User: The target is an invasion associated locus B family protein from Thiothrix, possibly one domain of it: MGFPYLKLVQAGLFSLLVLSLNTQAAGNIQGKRFQDWGGNCQATQQGQHCYLEQVLHDGEQKVMISVIGYLPGQKVPSMAFELPPNIHLPAGFTLSMNERPVTRFKGKCSVQRCTASFQLTTPLVQQFQKGQAATLSYLSTPNQRPVSLPLSLMGITAGLRALK

The starting binder is a nanobody, numbered sequentially along its chain: QVQLQESGGGLVQSGGSLRLSCAASRNDFDFNVMGWYRQAPGNQRELVASIDTEGDANYVDSVKGRFTISRDIAENTVYLQMNSLNPEDTAVYYCKGEEMEIYTFKTYWGKGTQVTVSS

Here is the predicted structure of the unmutated complex.
């Protein structure tokens, strides 16, 4: 009678490893790259939150962090930006594609940074998926000339699909 | 700080209706998702209904067909129309708002309004 020596034990260990990998793969977007977007996940009080991230630099300085992801139960994504402080908030923020505004939104500032966010619409998601680039614009205090920052849309379709 | 204030609760007989309202203290701040939750004594707070900026609504099965969530974006207000109430709907009802921030999301709660349905 052959001893089914390590087959059951190794199969059980592989099954437990697969279950463990499936648990760890709940954030399967972590560290993946979608052209100009990177997948990342963080723990929150309401569970794991995964998103796509893009960082714009000017030399060594971060100028803008852009994220796109889904709030719990949301069928379309929301987008958020982190920006340097000293923004003229009453003028708000404008996102443009092909030199035309596609949405306007509000933000808030602390002494360290400003942040702004909005929920996309279904038509805007479709525009993003067909586009290559957008521009974020705002006014700096006391500068009356708008600041315009590039946002790449390259890879956003694959990235958003992977978030779902 | 943004504050959420519920109103419209009260005592109603079984089969009756109530309309809850929830207003944000500021009109220059928009939530991505708003919703209603309820908590009966000894229970956990549970979702009742939620609505996004496109008007896409989600309901727990026990209130489908009886409750309707809606929002007035201009007044920064969310409503819950509650019809065909029964005693199992008795709870404190809380308004919730959600905002996406960088790397996370932020949740705001109202103080709650009591709904009591007598048999």

Where does it sit?

Model: It lies across the target's strands and neighboring loops, reaching a helix at target Thr122. All structures and binding changes here are computed by a model that assesses predicted interfaces, and none is measured. Each mutant is compared with the parent, the best design so far.

User: What do Lys96Phe and Glu101Ser in the binder's CDR3 do?

Model: They are predicted to destabilize the complex greatly, leaving no reliable pose. Binder Lys96 has no steady contact, but Glu101 forms a salt bridge with target Lys108 that serine cannot make. Either mutation could be responsible.

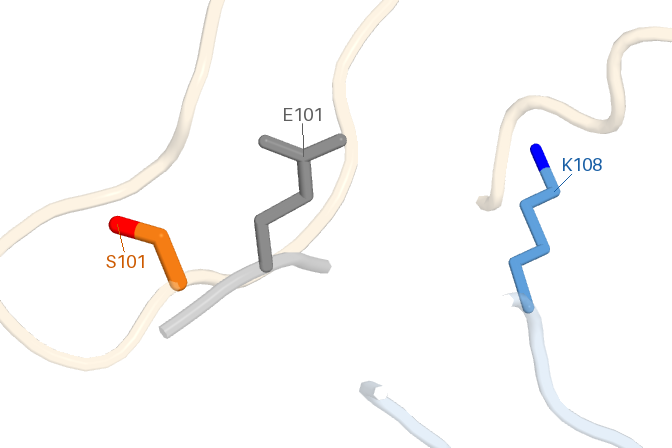
Glu101Ser near target Lys108, with the old side chain gray, the new one orange and target residues blue. The close-ups each come from a single predicted structure, whose polar contacts are dashed; only those that persist from model to model count as bonds in the text.

User: And Thr53Val in CDR2?

Model: Predicted affinity is higher, so this becomes the parent. Valine keeps the backbone hydrogen bond to target Gln119 and trades threonine's other hydrogen bond for packing against that residue. Binder Glu54 gains packing on target Thr122, while binder Asp52 loses it on Gln119. A nonpolar branch seems to suit position 53.

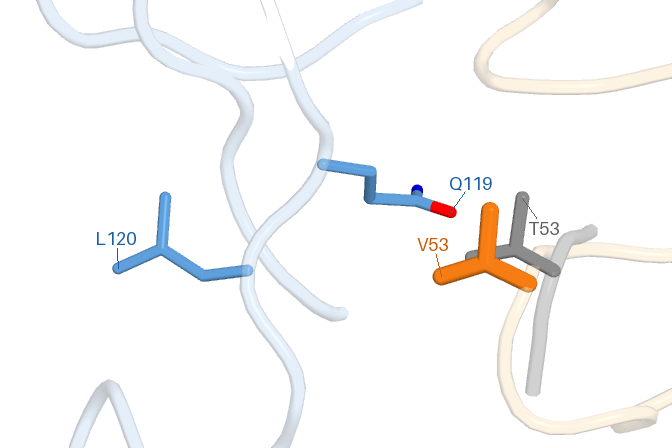
Thr53Val with target Gln119 and Leu120.

User: How about Phe29Gln in CDR1 with Asn58Val in CDR2?

Model: The pair lowers predicted affinity. Binder Phe29 rests against target Lys108, which glutamine only grazes, and position 58 makes no lasting contact either way. Binder Asp30's salt bridge to target Lys106 and Val53's backbone bond to target Gln119 also disappear. Losing the ring may loosen the fit, though its effect isn't isolated.

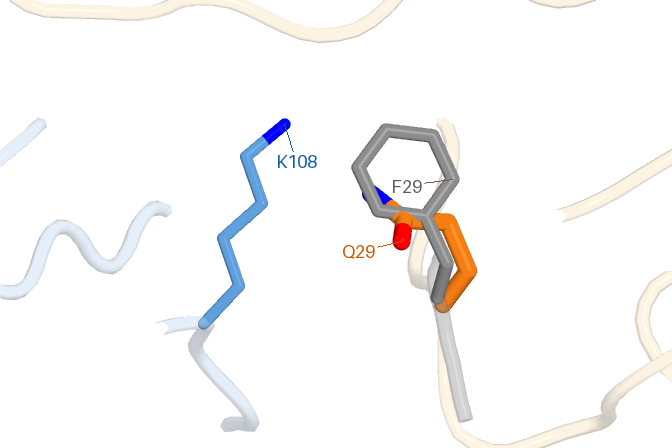
Phe29Gln beside target Lys108.

User: What if binder Glu101 is mutated alone, as Glu101Arg?

Model: Predicted affinity is far lower, and the model cannot place the binder confidently. A positive charge replaces the salt-bridge partner of target Lys108. Together with the serine mutant, this suggests that the position needs an acid.

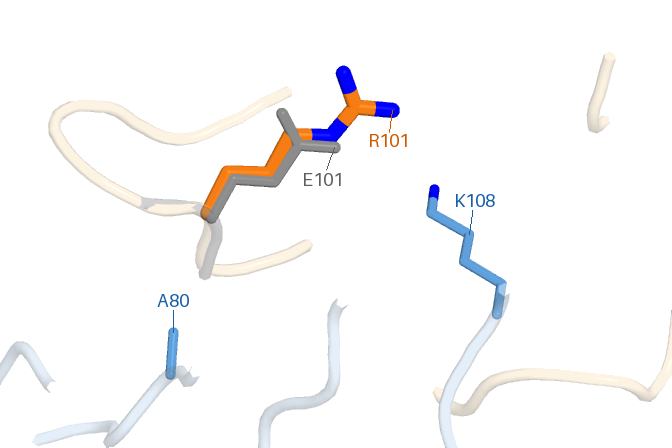
Glu101Arg with target Ala80 and Lys108.

User: What about Val33Ala in CDR1 with Lys106Leu in CDR3?

Model: Together they are predicted to stabilize the complex, and both carry forward. Alanine only brushes target Leu71 and Gln74, where valine packed on Gln74. Leucine grazes target Lys108, where the binder's lysine had no steady contact.

Elsewhere, binder Glu101 gains a salt bridge to target Arg113, and binder Asn32 and Val53 gain packing on target Phe118 and Thr121, respectively. Binder Asp56 loses its salt bridge to target Lys75. The binder may settle differently with less bulk or less positive charge, but neither mutation can be credited alone.

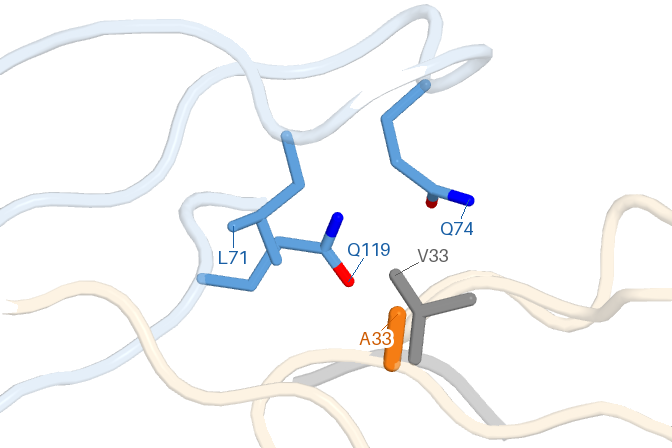
Val33Ala with target Leu71, Gln74 and Gln119.

User: How do Asp30Glu in CDR1 and Glu99Asp in CDR3 fare?

Model: Predicted affinity falls sharply, with no dependable pose. In the parent, binder Asp30 pairs with target Lys106 and binder Glu99 with target Lys108. Both charges are preserved, so side-chain length probably matters at one or both positions.

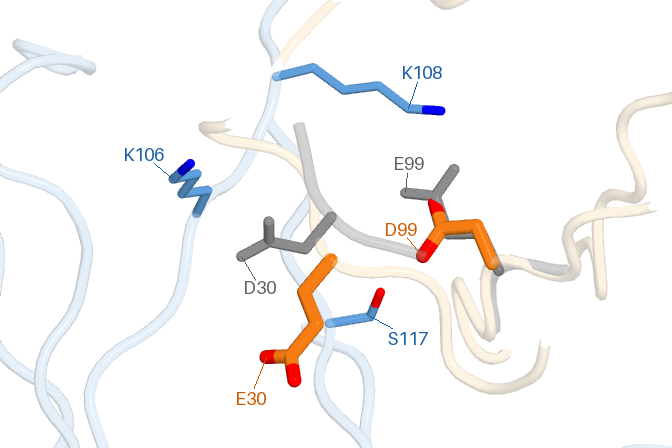
Asp30Glu and Glu99Asp laid onto the parent's pose, with target Lys106, Lys108 and Ser117.

User: And Phe29Lys with Phe105Asn in CDR3?

Model: This mutant is predicted to be strongly destabilizing, and its placement is uncertain. Binder Phe29 only skims target Lys106, whereas Phe105 packs against target Gln46, His49, Leu71 and Pro72. A small, polar asparagine would cover that patch poorly, although a new lysine near the target's lysines could also hurt.

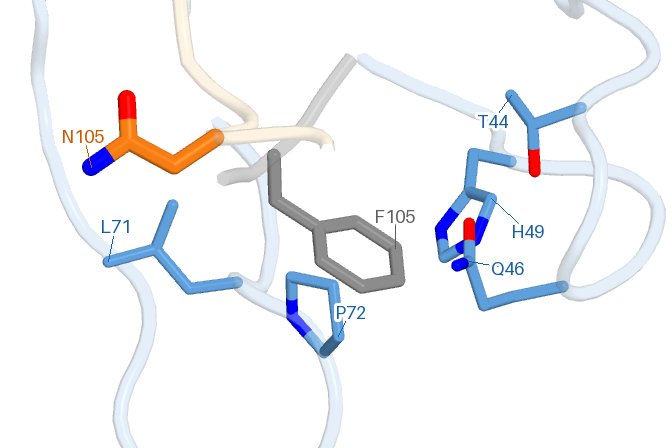
Phe105Asn among target Gln46, His49, Leu71 and Pro72.

User: What does Asp52Val do in CDR2?

Model: It brings a large drop in predicted affinity. Aspartate packs on target Val76, while valine contacts target Gln74 and Gln119 instead. Binder Asn32 and Val53 lose packing on target Phe118 and Thr121, and binder Glu54 loses a hydrogen bond to target Thr122. Aspartate may help hold the loop in position.

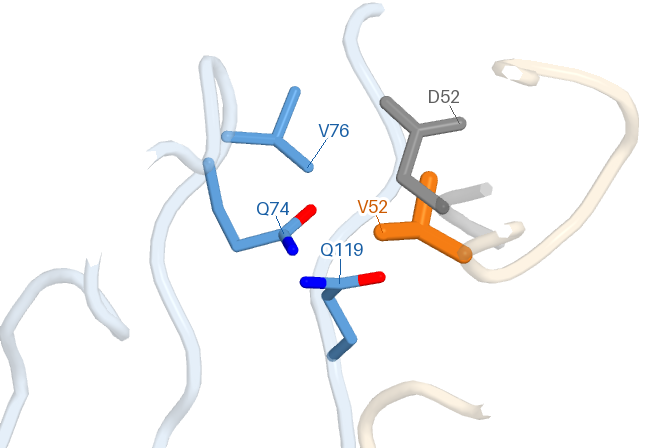
Asp52Val with target Gln74, Val76 and Gln119.

User: What about Phe29Trp?

Model: Predicted affinity is essentially unchanged, so the parent stays. Tryptophan lies against target Lys108, whereas phenylalanine just touches target Lys106. The larger ring apparently fits without adding a net benefit.

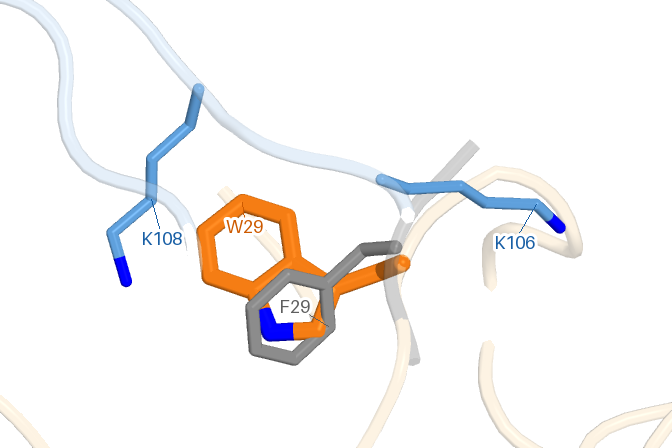
Phe29Trp near target Lys106 and Lys108.

User: And Asn32Pro in CDR1 with Tyr103Lys in CDR3?

Model: These are predicted to destabilize the complex. Binder Asn32 hydrogen-bonds to target Ser117 and packs on Leu71 and Phe118, but proline contacts only target Gln119. Binder Tyr103 packs on target Tyr51 and Glu53 and hydrogen-bonds to the latter. Lysine makes only glancing contacts, with no salt bridge to Glu53. Both losses could contribute.

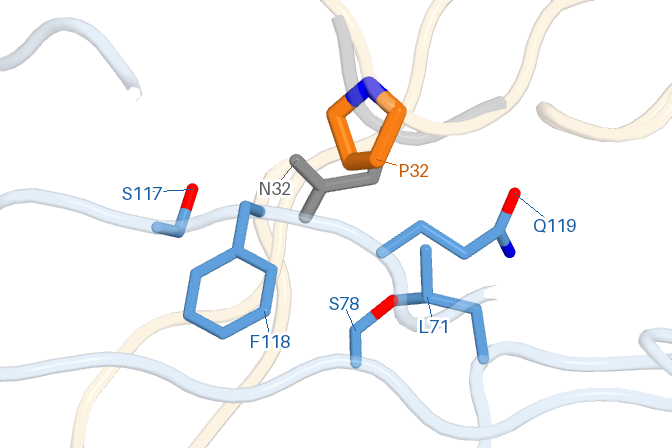
Asn32Pro with target Leu71, Ser117, Phe118 and Gln119.

User: Suppose Asn32Pro is paired with Val53Pro?

Model: Predicted affinity is then much lower. Binder position 32 again loses its bond to target Ser117. Proline 53 packs on target Val76 and Gln119 but loses the backbone bond to Gln119, plausibly because proline has no amide hydrogen. Binder Glu101 also loses contact with target Thr115.

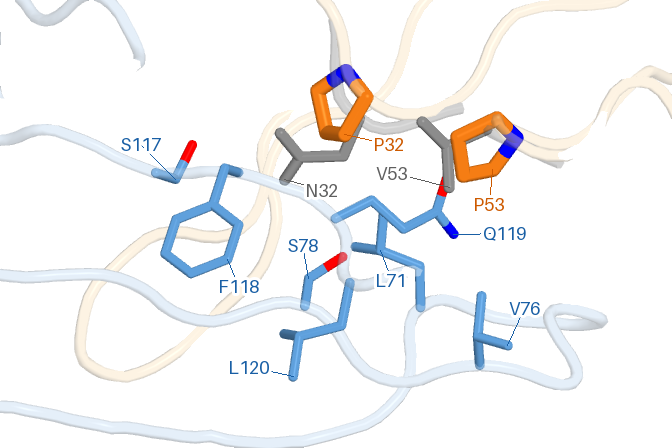
Asn32Pro and Val53Pro with target Val76, Ser117, Phe118 and Gln119.

User: What happens with Asp30Gly and Asp52Glu?

Model: The model predicts a much less stable complex. Glycine gives up the salt bridge and packing with target Lys106. The longer acid at binder position 52 leaves target Val76 to pack on Lys75 and hydrogen-bond to its backbone. That new bond, and binder Phe29's new packing on target Gly107, apparently fail to compensate.

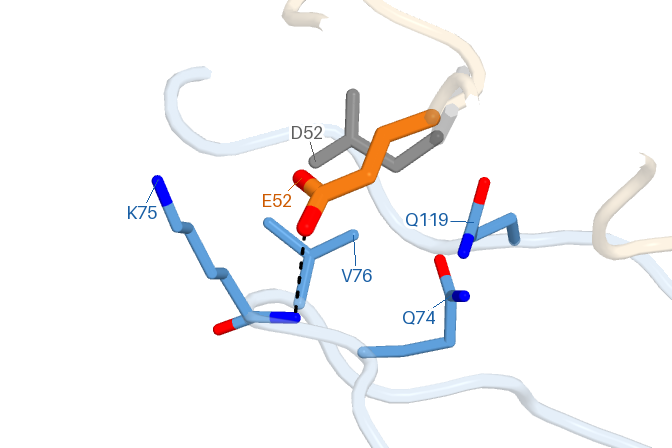
Asp52Glu with target Gln74, Lys75 and Val76.

User: How about Glu54Tyr in CDR2 with Ile102Glu in CDR3?

Model: Predicted affinity drops steeply, and no trustworthy pose emerges. Binder Glu54 hydrogen-bonds to target Thr122, and Ile102 nestles among target Ile65, Val67, Ala80, Phe81 and Glu82. Putting a charge in that mostly nonpolar patch, next to another acid, is probably costly, though the tyrosine may share the blame.

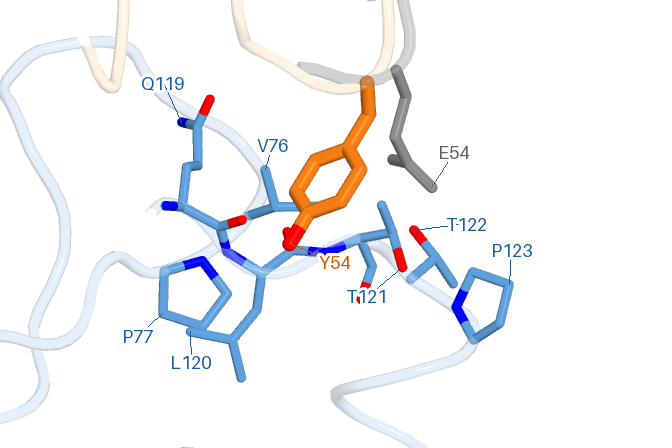
Glu54Tyr laid onto the parent's pose, with target Thr121, Thr122 and Pro123.

User: And Thr104Leu in CDR3?

Model: It is predicted to destabilize the complex. Threonine lightly touches target Thr44 and His49, and leucine only His49. Binder Met100 trades packing on target Ala80 for Ile68. These small shifts don't clearly explain the result.

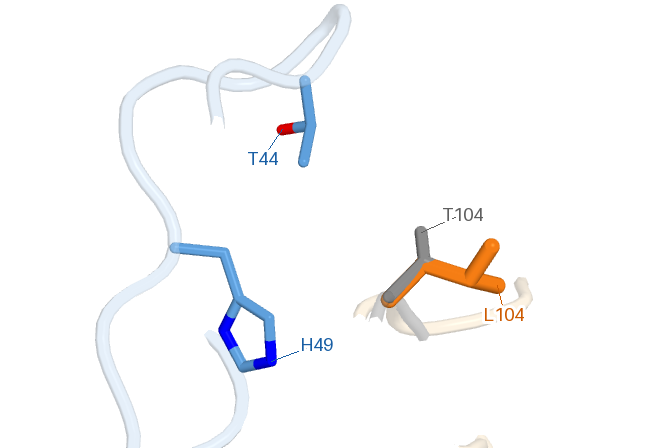
Thr104Leu near target Thr44 and His49.

User: What does Asp30Leu do?

Model: Predicted affinity is lower. Leucine scarcely reaches target Lys106, where aspartate both packs and forms a salt bridge. As a single mutation, it supports a role for that charge pair.

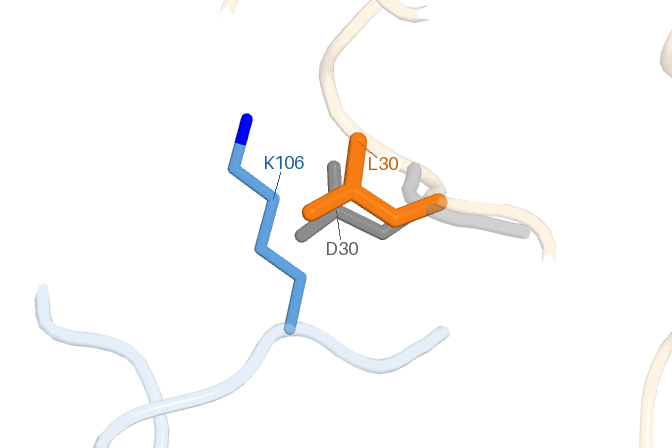
Asp30Leu beside target Lys106.

User: And Glu54Asp?

Model: This one is predicted to stabilize the complex and becomes the parent. Both acids pack on target Thr121 and Thr122 and hydrogen-bond to Thr122, including its backbone, so the contacts don't explain the gain. The shorter side chain may sacrifice less flexibility to make the same bonds.

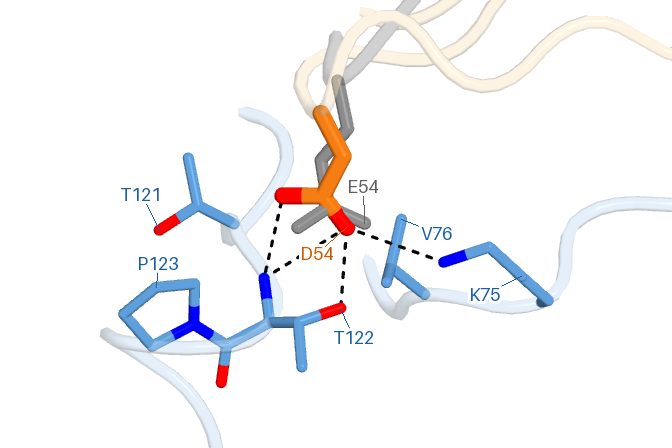
Glu54Asp with target Thr121, Thr122 and Pro123.

User: What about Tyr103Phe?

Model: Removing the hydroxyl lowers predicted affinity. The binder's ring still lies against target Tyr51, but the hydrogen bond to target Glu53 is gone, along with packing on Glu53 and Gln42. The hydroxyl seems to anchor the ring.

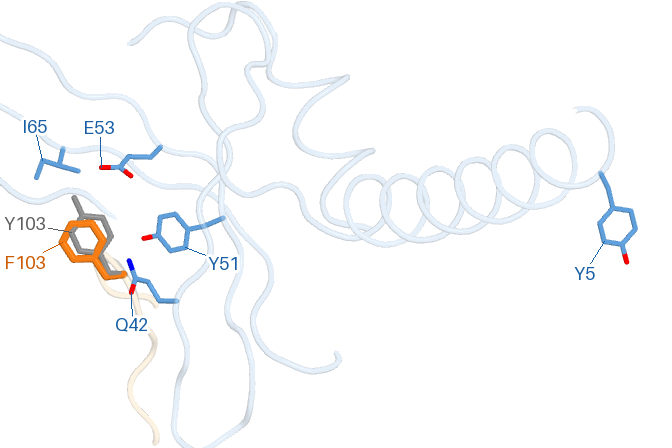
Tyr103Phe with target Gln42, Tyr51 and Glu53.

User: And Asp54Glu with Asp56Lys, both in CDR2?

Model: The combination is predicted to destabilize the complex. Binder position 54 keeps its contacts and 56 has no steady ones with either residue, while binder Asp52 loses packing on target Val76. Undoing Glu54Asp could account for the decline, so the lysine's own effect is unclear.

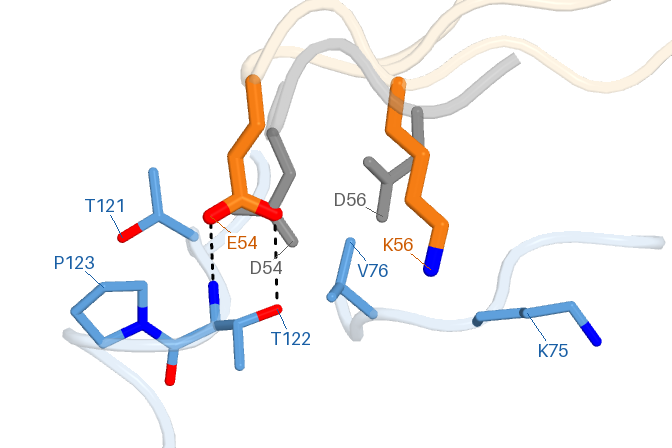
Asp54Glu and Asp56Lys with target Lys75, Val76, Thr121 and Thr122.

User: Which design is best overall?

Model: The one carrying Val33Ala, Thr53Val, Glu54Asp and Lys106Leu has far higher predicted affinity than the start, and a confidently modelled interface. Its sequence is: QVQLQESGGGLVQSGGSLRLSCAASRNDFDFNAMGWYRQAPGNQRELVASIDVDGDANYVDSVKGRFTISRDIAENTVYLQMNSLNPEDTAVYYCKGEEMEIYTFLTYWGKGTQVTVSS

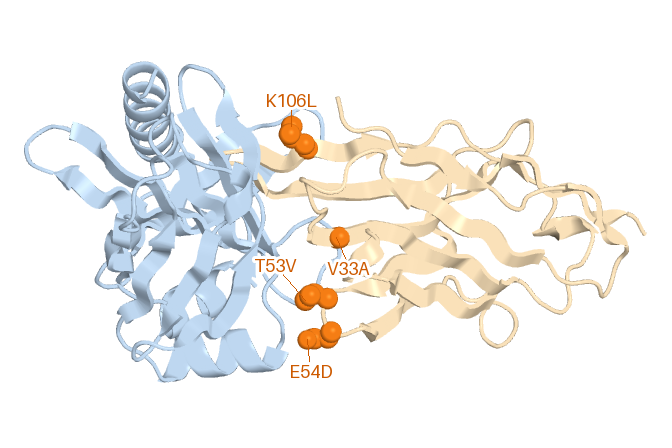
The whole final complex, with the target pale blue, the binder pale orange and side chains that differ from the start as orange spheres.

User: What does this target want from a binder?

Model: The predictions favor acids facing its basic patch: binder Asp30 at target Lys106, Glu99 at Lys108, and Glu101 at Lys108 and Arg113. They also favor nonpolar CDR3 side chains across the strands, with binder Ile102 near target Ile65 and Val67, and Met100 and Phe105 against target Leu71. That preference rests on contacts and paired mutations, and Met100 itself is untested. Binder Tyr103 does best with its hydroxyl bonded to target Glu53.

In CDR2, the model prefers Asp52 against target Val76, Val53 with its backbone bonded to target Gln119, and the short acid Asp54 at target Thr122. In CDR1, binder Asn32 bonds to target Ser117, and position 29 accepts either phenylalanine or tryptophan. Ala33 and Leu106 in the binder are favored as a pair.

The predictions argue against removing or reversing the binder's charges at 30 and 101, and against leucine at 104. With less certainty, they disfavor prolines at 32 and 53, charged or polar replacements at 102 and 105, and treating aspartate and glutamate as interchangeable.